# Fitting a minibinder to the helical face of a UPF0102 protein

The binder covered a mostly helical surface of UPF0102 protein ENN97_09805, from Planctomycetota. Tryptophan, methionine and leucine side chains lay there among many arginines, with a loop and a strand contributing at the edges.

Target sequence: MLPRIGRNLGVSRPWPWMRRRLLADRQRLGRWGQRQAERTLTRRGCRTIARNWSAACGELDLVVCETDGTLVFVEVKTRRSEDFAPAEAAVNTKKQRKIARTAKRFLTQYNLSDRPLRFDVVTVILPPYGAPCITHYPAAFVP

Starting sequence of the 64-residue minibinder: EDTEEELKLFDDFMEDFYKGEEEAVAELKASGKKFSEEEIEALKDAIGNAKAKEYKKKIEALKQ

Co-folded model of the target and the binder:
């Protein structure tokens, strides 16, 4: 597998002009970070099922399928280094319940309720220079 | 500090960048040919570089 860090690609290590704009705007940073999480999961063999899926009860950042058929609901947290605290990788109980409720709605709507499920977290930290730090927490919570 | 025009170009670039990768992968899958993970990532990298180059030209033209 070829490394993609540090090139003019902007996917693993954004260009300086891109980094500046990402670090200045939380919404832009979040959208970028979600794409990085998706690429990381895809390299690990996952297939993207849905992005930014919304229902009245909540939102799902990413839904992916592992090669064994497990559906994984992934919460993506993107932060600047200065804004990240280690506790932020955790998903509080209220948010866990909201994600679980929204996931149930997703499963019912697409008739996927018989599949194994998992809830993961991916953190994406973009420092002021250097490579982003992407950390994947499989089975981060069981609602 | 970026102008509103520069920020619009940046947002347009980011959207085009995301869509370009998706379209390329979809086109490969529609071809029916098998590609390795390395080949797919290389295509995404090439498309991303091309999009970034186009963006840089637009920014330079805007500053004239």
């Amino acid at each position: 597998m070829l490394p993609r860090i540090g090139r003019n690609l902007g996917v693993s290590r954004p260009w300086p002009w891109m980094r500046r704009r990402l670090l200045a705007d939380r919404q832009r940073l979040g959208r970028w970070g979600q794409r990085q999480a998706e690429r990381t999961l895809t390299r690990r063999g996952c297939r993207t099922i849905a992005r930014n899926w919304s229902a009245a009860c909540g939102e799902l950042d990413l839904v992916v399928c592992e090669t064994d058929g497990t559906l994984v609901f992934v919460e993506v947290k993107t932060r600047r280094s200065e804004d990240f605290a280690p506790a932020e990788a955790a998903v509080n109980t209220k948010k866990q319940r909201k994600i679980a409720r929204t996931a149930k709605r997703f499963l019912t709507q697409y008739n996927l309720s018989d599949r194994p499920l998992r809830f993961d977290v991916v953190t994406v930290i973009l420092p002021p220079y250097g490579a982003p730090c992407i950390t994947h927490y499989p089975a981060a919570f069981v609602p | 500090e970026d102008t509103e025009e520069e920020l619009k170009l940046f947002d347009d670039f980011m959207e085009d960048f995301y869509k370009g990768e998706e379209e390329a992968v979809a086109e490969l899958k529609a071809s029916g040919k098998k590609f390795s993970e390395e080949e797919i990532e290389a295509l995404k990298d090439a498309i991303g570089n091309a999009k970034a180059k186009e963006y840089k030209k637009k920014i330079e033209a805007l500053k004239q």

The binder met this surface mainly through two helices. Every structure here was predicted, and every effect reflects a computed rating of the interface, with nothing measured experimentally.

## The central parts of both helices

Changing binder phenylalanine 17 to methionine improved the modelled interface. Neither side chain made a consistent target contact from this spot on the first helix. Elsewhere, binder Glu41 gained a salt bridge to target Arg43, while binder Ala52 lost contact with target Trp17. The local contacts did not explain the gain, which may have been indirect. This design became the current lead.

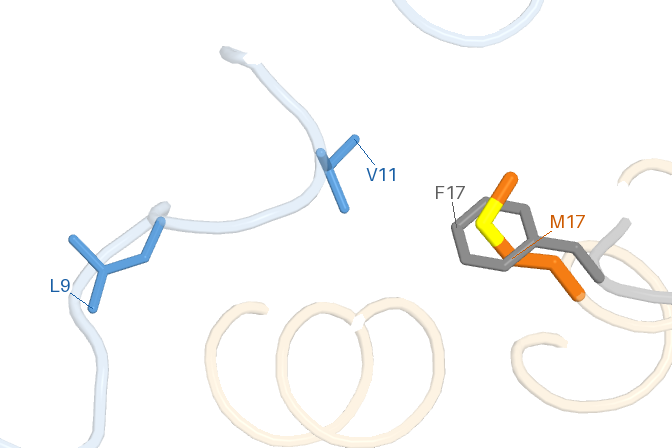
Binder phenylalanine 17 (gray) to methionine (orange), with target Leu9 and Val11 in blue. Here and below, any dashes link polar atoms that lie close in one sampled model; the text goes by what most predictions agree on, which may be fewer bonds.

With binder aspartate 11 changed to leucine, predicted binding was far weaker. The aspartate, on the first helix, had formed salt bridges with target Arg28 and Arg31, and the variant could not be placed reliably. Leucine has a similar branched shape but no charge, so it probably left those arginines without a suitable partner.

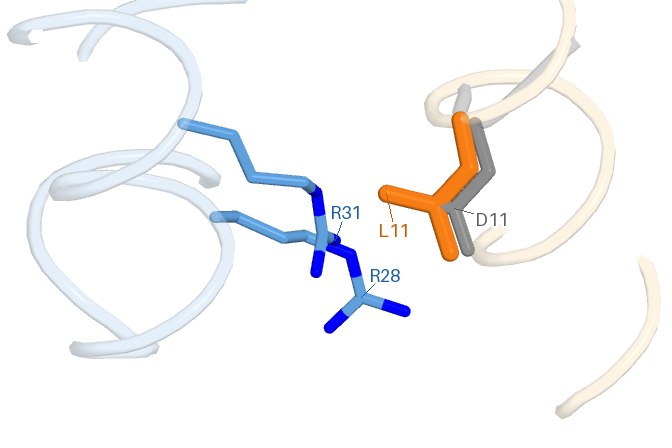
Binder aspartate 11 to leucine, overlaid on the earlier pose beside target Arg28 and Arg31.

The substitution of binder methionine 14 to isoleucine was expected to reduce affinity sharply. Met14 had rested against target Trp32 from the first helix, whereas the new design had no dependable binding mode. Both residues are hydrophobic, which suggested a problem of shape: isoleucine branches close to the backbone and lacks methionine's flexible reach.

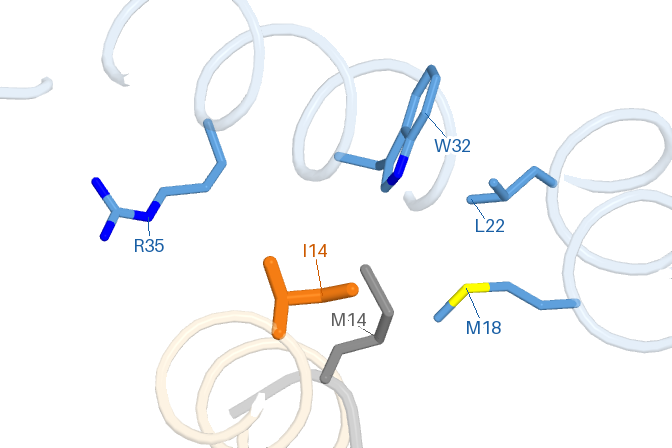
Binder methionine 14 to isoleucine, with target Met18, Leu22, Trp32 and Arg35.

On the binder's second helix, changing aspartate 45 to glycine made predicted affinity fall steeply. Asp45 had paired with target Arg39, and without it the binder's placement became uncertain. Glycine removes the carboxylate and also tends to destabilize helices, so either effect could have contributed.

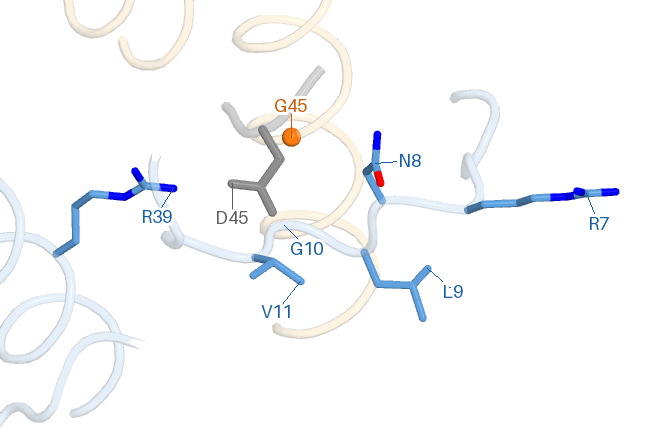
Binder aspartate 45 to glycine, with target Arg39 and the stretch from Arg7 to Val11.

## Charged positions along the helices

A design combining binder glutamate 22 to aspartate with glutamate 60 to lysine outperformed the current lead in silico. On the first helix, Glu22 had paired with target Arg51 but sat near the like charge of target Glu38. The shorter Asp22 bridged target Arg35 and Arg51 without that close approach. Position 60, on the second helix, had no persistent target contact in either form.

Binder Met14 also gained contact with target Met18, as did binder Ala52 and Tyr55 with target Trp17. Binder Lys63 was no longer near target Arg20 and Arg21, and binder Phe10 lost contact with target Leu22. Better charge pairing at position 22 was a plausible explanation, but neither substitution was tested alone. Both joined Met17 in the current lead.

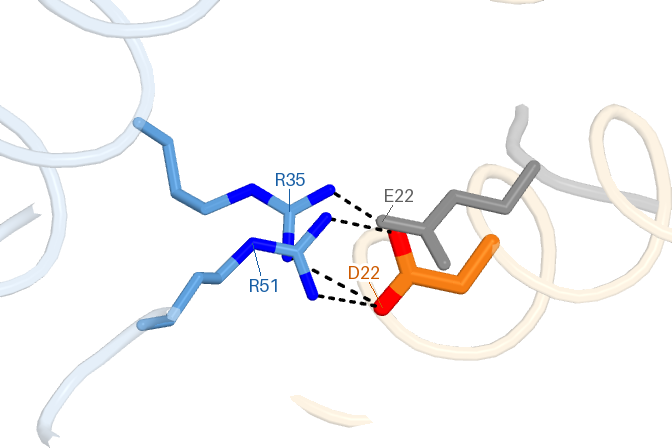
Binder glutamate 22 to aspartate, with target Arg35 and Arg51.

Changing binder lysine 63 to arginine left predicted binding essentially unchanged. This lysine, at the end of the second helix, had no regular partner on the target, while the arginine approached target Arg21. Any repulsion apparently mattered little, and Lys63 was kept.

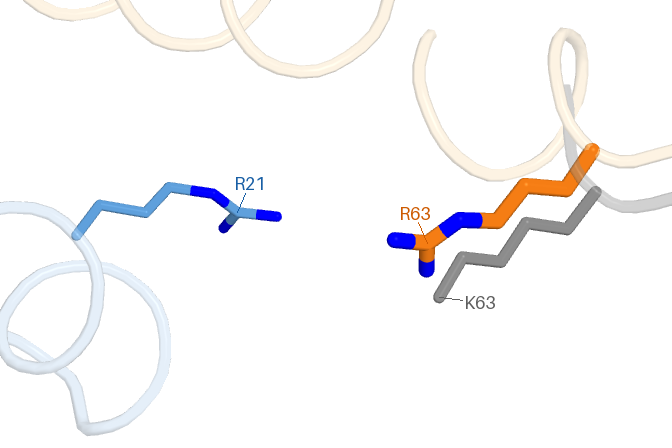
Binder lysine 63 to arginine, with target Arg21.

## The target-facing side of the first helix

The modelled interface deteriorated severely when binder aspartate 11 to asparagine was combined with glutamate 21 to lysine. Asp11 had paired with target Arg28, and Glu21 with target Arg35 and Arg39; the variant gave no trustworthy arrangement. Neutralizing one acid and reversing the charge of another probably suited these arginines poorly, although this design could not apportion the loss.

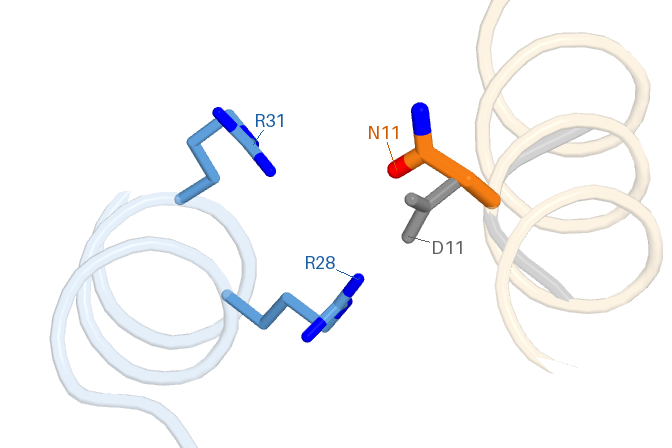
Binder aspartate 11 to asparagine, overlaid on the earlier pose with target Arg28 and Arg31.

Taking binder phenylalanine 10 to glutamine gave much weaker predicted binding. The ring had nestled among target Trp17, Met18, Arg21 and Arg28, and the glutamine design could not be docked with confidence. Arginine offers an aliphatic stem and a flat, charged head, both good neighbors for an aromatic ring. A flexible amide likely filled that space less well.

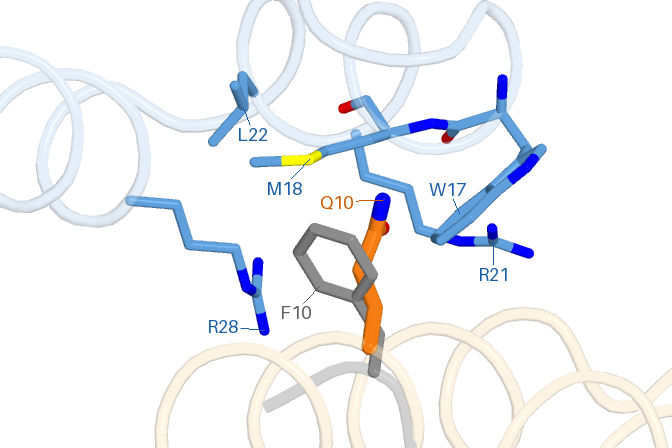
Binder phenylalanine 10 to glutamine, overlaid on the earlier pose among target Trp17, Met18, Arg21 and Arg28.

A design changing binder phenylalanine 10 to aspartate underperformed in silico by a wide margin. No reliable pose replaced the one built around the ring. Although target Arg21 and Arg28 bordered the site, a negative charge apparently could not make up for lost packing against target Trp17 and Met18.

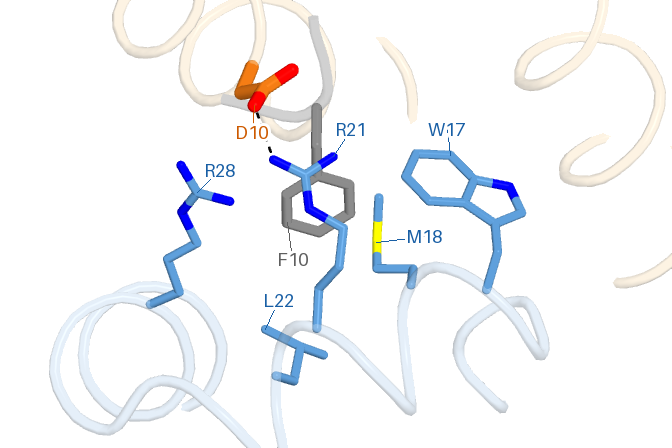
Binder phenylalanine 10 to aspartate, with target Trp17, Met18, Arg21 and Arg28.

Together, binder methionine 17 to phenylalanine and aspartate 22 to histidine were expected to reduce affinity greatly. Met17 had only grazed target Met18, while Asp22 had bridged target Arg35 and Arg51. The variant's position was too uncertain to assign contacts. Histidine cannot supply a negative charge, but the return to Phe17 also undid an earlier gain, so both may have played a part.

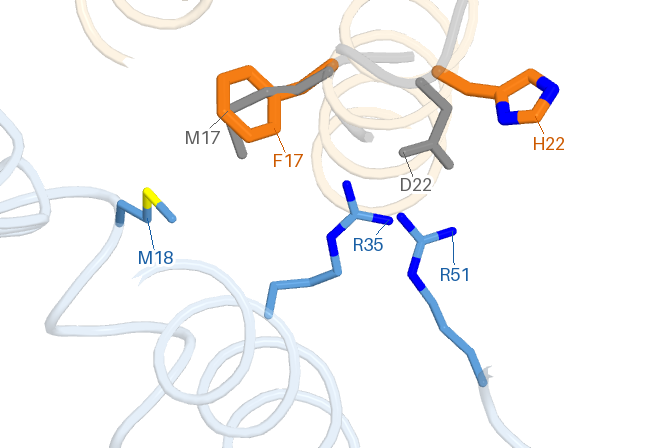
Binder methionine 17 to phenylalanine and aspartate 22 to histidine, overlaid on the earlier pose with target Met18, Arg35 and Arg51.

Predicted affinity rose when binder leucine 7 was changed to serine. The leucine had brushed target Arg21 and Arg28, and the serine kept only a faint contact with Arg28. Binder Tyr55 also lost its hydrogen bond to target Arg21, so the contacts offered no clear reason for the gain. A small polar residue may simply have suited this charged edge. Ser7 was carried forward with Met17, Asp22 and Lys60.

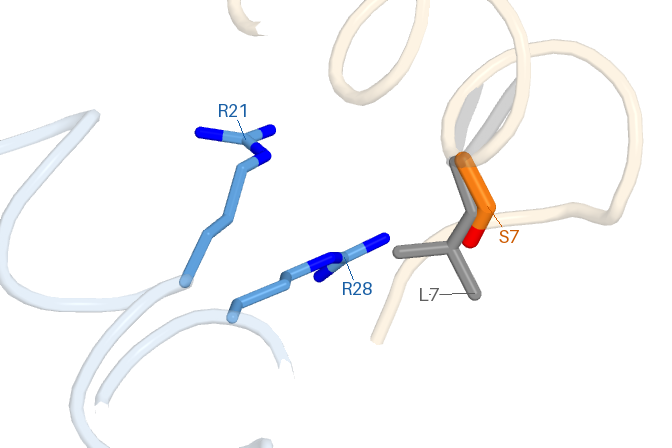
Binder leucine 7 to serine, with target Arg21 and Arg28.

After a substitution of binder phenylalanine 10 to proline, the modelled interface deteriorated drastically. The ring that had lain against target Trp17, Met18, Arg21 and Arg28 was gone, and no convincing complex emerged. Proline also lacks the backbone amide hydrogen used in helical hydrogen bonding, so it may have distorted the first helix.

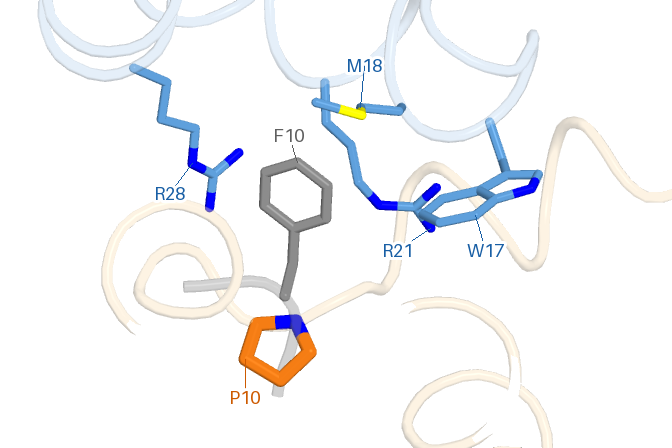
Binder phenylalanine 10 to proline, overlaid on the earlier pose with target Trp17, Met18, Arg21 and Arg28.

## Along the target's arginine-lined helix

Pairing binder aspartate 11 to glutamine with alanine 42 to valine made predicted binding far weaker. Asp11 had formed a salt bridge with target Arg28, whereas Ala42, on the second helix, had no lasting target contact. The variant had no well-defined placement. Loss of the charge fitted the other results at position 11, though an effect of valine on the binder's own fold could not be excluded.

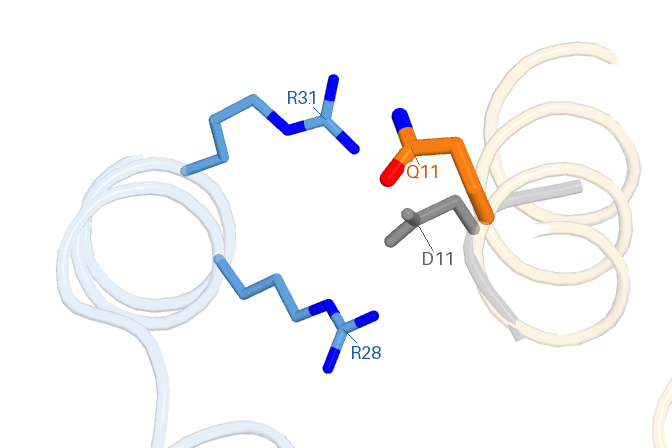
Binder aspartate 11 to glutamine, overlaid on the earlier pose with target Arg28 and Arg31.

A design with binder glutamate 41 to aspartate and asparagine 49 to threonine, both on the second helix, roughly matched the current lead in silico. Asp41 preserved the salt bridges to target Arg39 and Arg43, adding packing and a backbone hydrogen bond with Arg39. Residue 49 only skimmed target Trp15 either way. The added contacts brought no net predicted benefit, and neither substitution was kept.

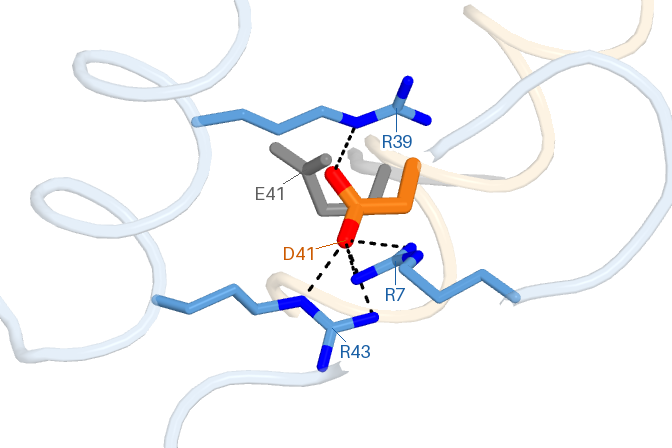
Binder glutamate 41 to aspartate, with target Arg7, Arg39 and Arg43.

Changing binder tyrosine 18 to glutamate caused a large fall in predicted affinity. The tyrosine, on the first helix, had leaned against target Arg35. In a shifted pose, the glutamate formed a salt bridge with that arginine, hydrogen-bonded to target Gln36 and lay against target Arg39.

Binder Asp11 switched from target Arg28 to Arg31, while binder Asp2 and Ser7 took up Arg28. Binder Glu15 and Glu21 lost their respective bridges to target Arg31 and Arg35. The aromatic ring may therefore have helped maintain an alignment that was worth more than a new ion pair.

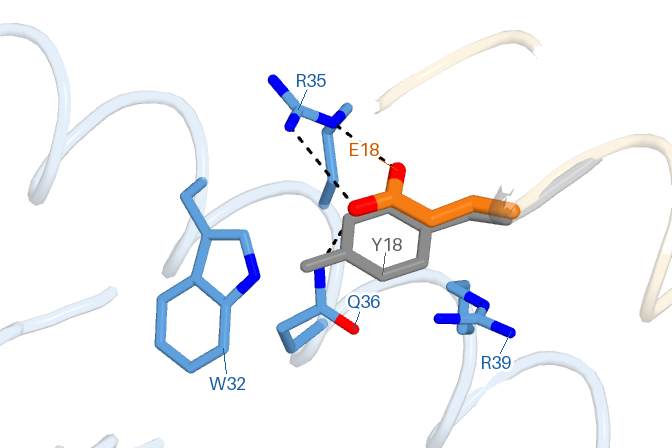
Binder tyrosine 18 to glutamate, with the old binder overlaid on the new pose beside target Trp32, Arg35, Gln36 and Arg39.

Predicted affinity held about level when binder glutamate 37 became serine. Both side chains made only glancing contact with target Thr42 and Arg43 from the second helix, and binder Glu41 gained a backbone hydrogen bond with target Arg39. This peripheral acid seemed dispensable, but the current lead stayed as it was.

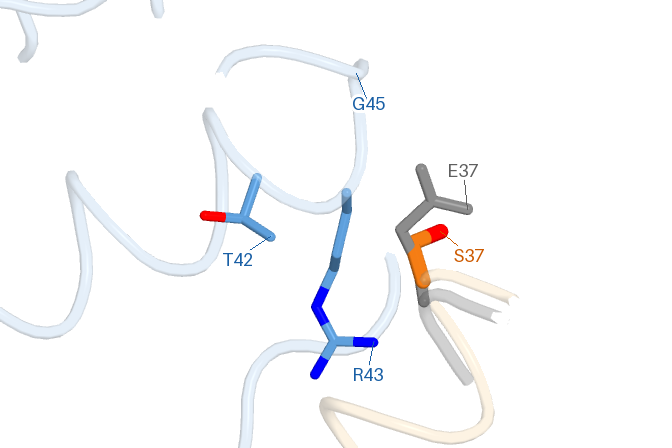
Binder glutamate 37 to serine, with target Thr42, Arg43 and Gly45.

## Around target Arg28

On its own, binder aspartate 11 to asparagine was expected to reduce affinity substantially. The salt bridge to target Arg28 disappeared, Asn11 scarcely reached target Arg31, and the binder shifted. Binder Asp2 picked up Arg28, and binder Met17 met target Trp15. Binder Glu15 moved from target Arg31 to Arg35, while binder Glu21 and Asp22 lost their respective bridges to target Arg35 and Arg51. Because asparagine is nearly the same size as aspartate, this was the clearest evidence that the charge itself mattered.

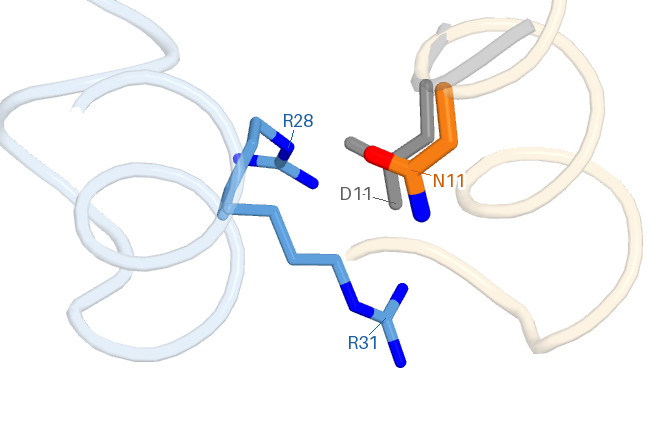
Binder aspartate 11 to asparagine, with the old binder overlaid on the new pose beside target Arg28 and Arg31.

The design carrying binder phenylalanine 10 to tyrosine heavily underperformed the current lead in silico. Tyrosine retained the packing against target Trp17, Met18, Arg21 and Arg28 and added a hydrogen bond to the Met18 backbone, while binder Glu15 lost its bridge to target Arg31. These modest changes did not readily explain so large a loss. Perhaps burying the hydroxyl cost more than its hydrogen bond repaid.

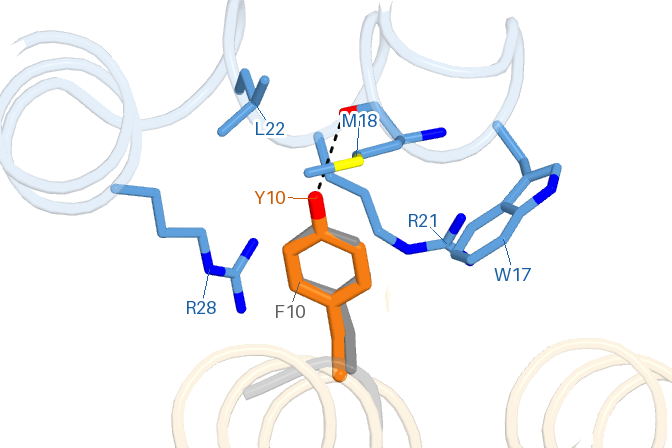
Binder phenylalanine 10 to tyrosine, with target Trp17, Met18, Arg21, Leu22 and Arg28.

## The interface as a whole

The best design combined leucine 7 to serine, phenylalanine 17 to methionine, glutamate 22 to aspartate and glutamate 60 to lysine. Its predicted binding was far stronger than that of the starting design, and its interface was modelled with confidence.

Final binder sequence: EDTEEESKLFDDFMEDMYKGEDEAVAELKASGKKFSEEEIEALKDAIGNAKAKEYKKKIKALKQ

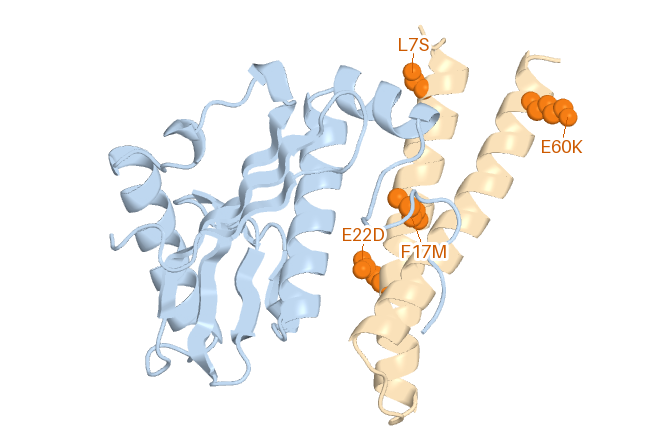
The final complex, with the target pale blue, the binder pale orange and side chains that differ from the start as orange spheres.

The predictions favored closely fitted hydrophobic and aromatic side chains on the binder's first helix: Phe10 among target Trp17, Met18, Arg21 and Arg28, flexible Met14 against target Met18 and Trp32, and Tyr18 against target Arg35. Binder Phe13, Ala52, Tyr55 and Lys56 also surrounded target Trp17, although they were never varied.

They also favored acids placed to meet particular target arginines: binder Asp11 for Arg28 and binder Asp45 for Arg39. The binder's acids at 21, 22 and 41 extended this network to target Arg35, Arg43 and Arg51, but were changed only in paired substitutions, where either glutamate or aspartate appeared acceptable at 41. At the margins, binder Ser7 and Met17 were preferred for reasons the contacts left open.

The predictions argued against neutralizing binder Asp11, putting glycine at 45 or isoleucine at 14, and replacing Phe10, even with tyrosine. For all the target's positive charge, they also disfavored trading the rings at binder positions 10 and 18 for acids. The preferred binder kept those rings and set its carboxylates around them.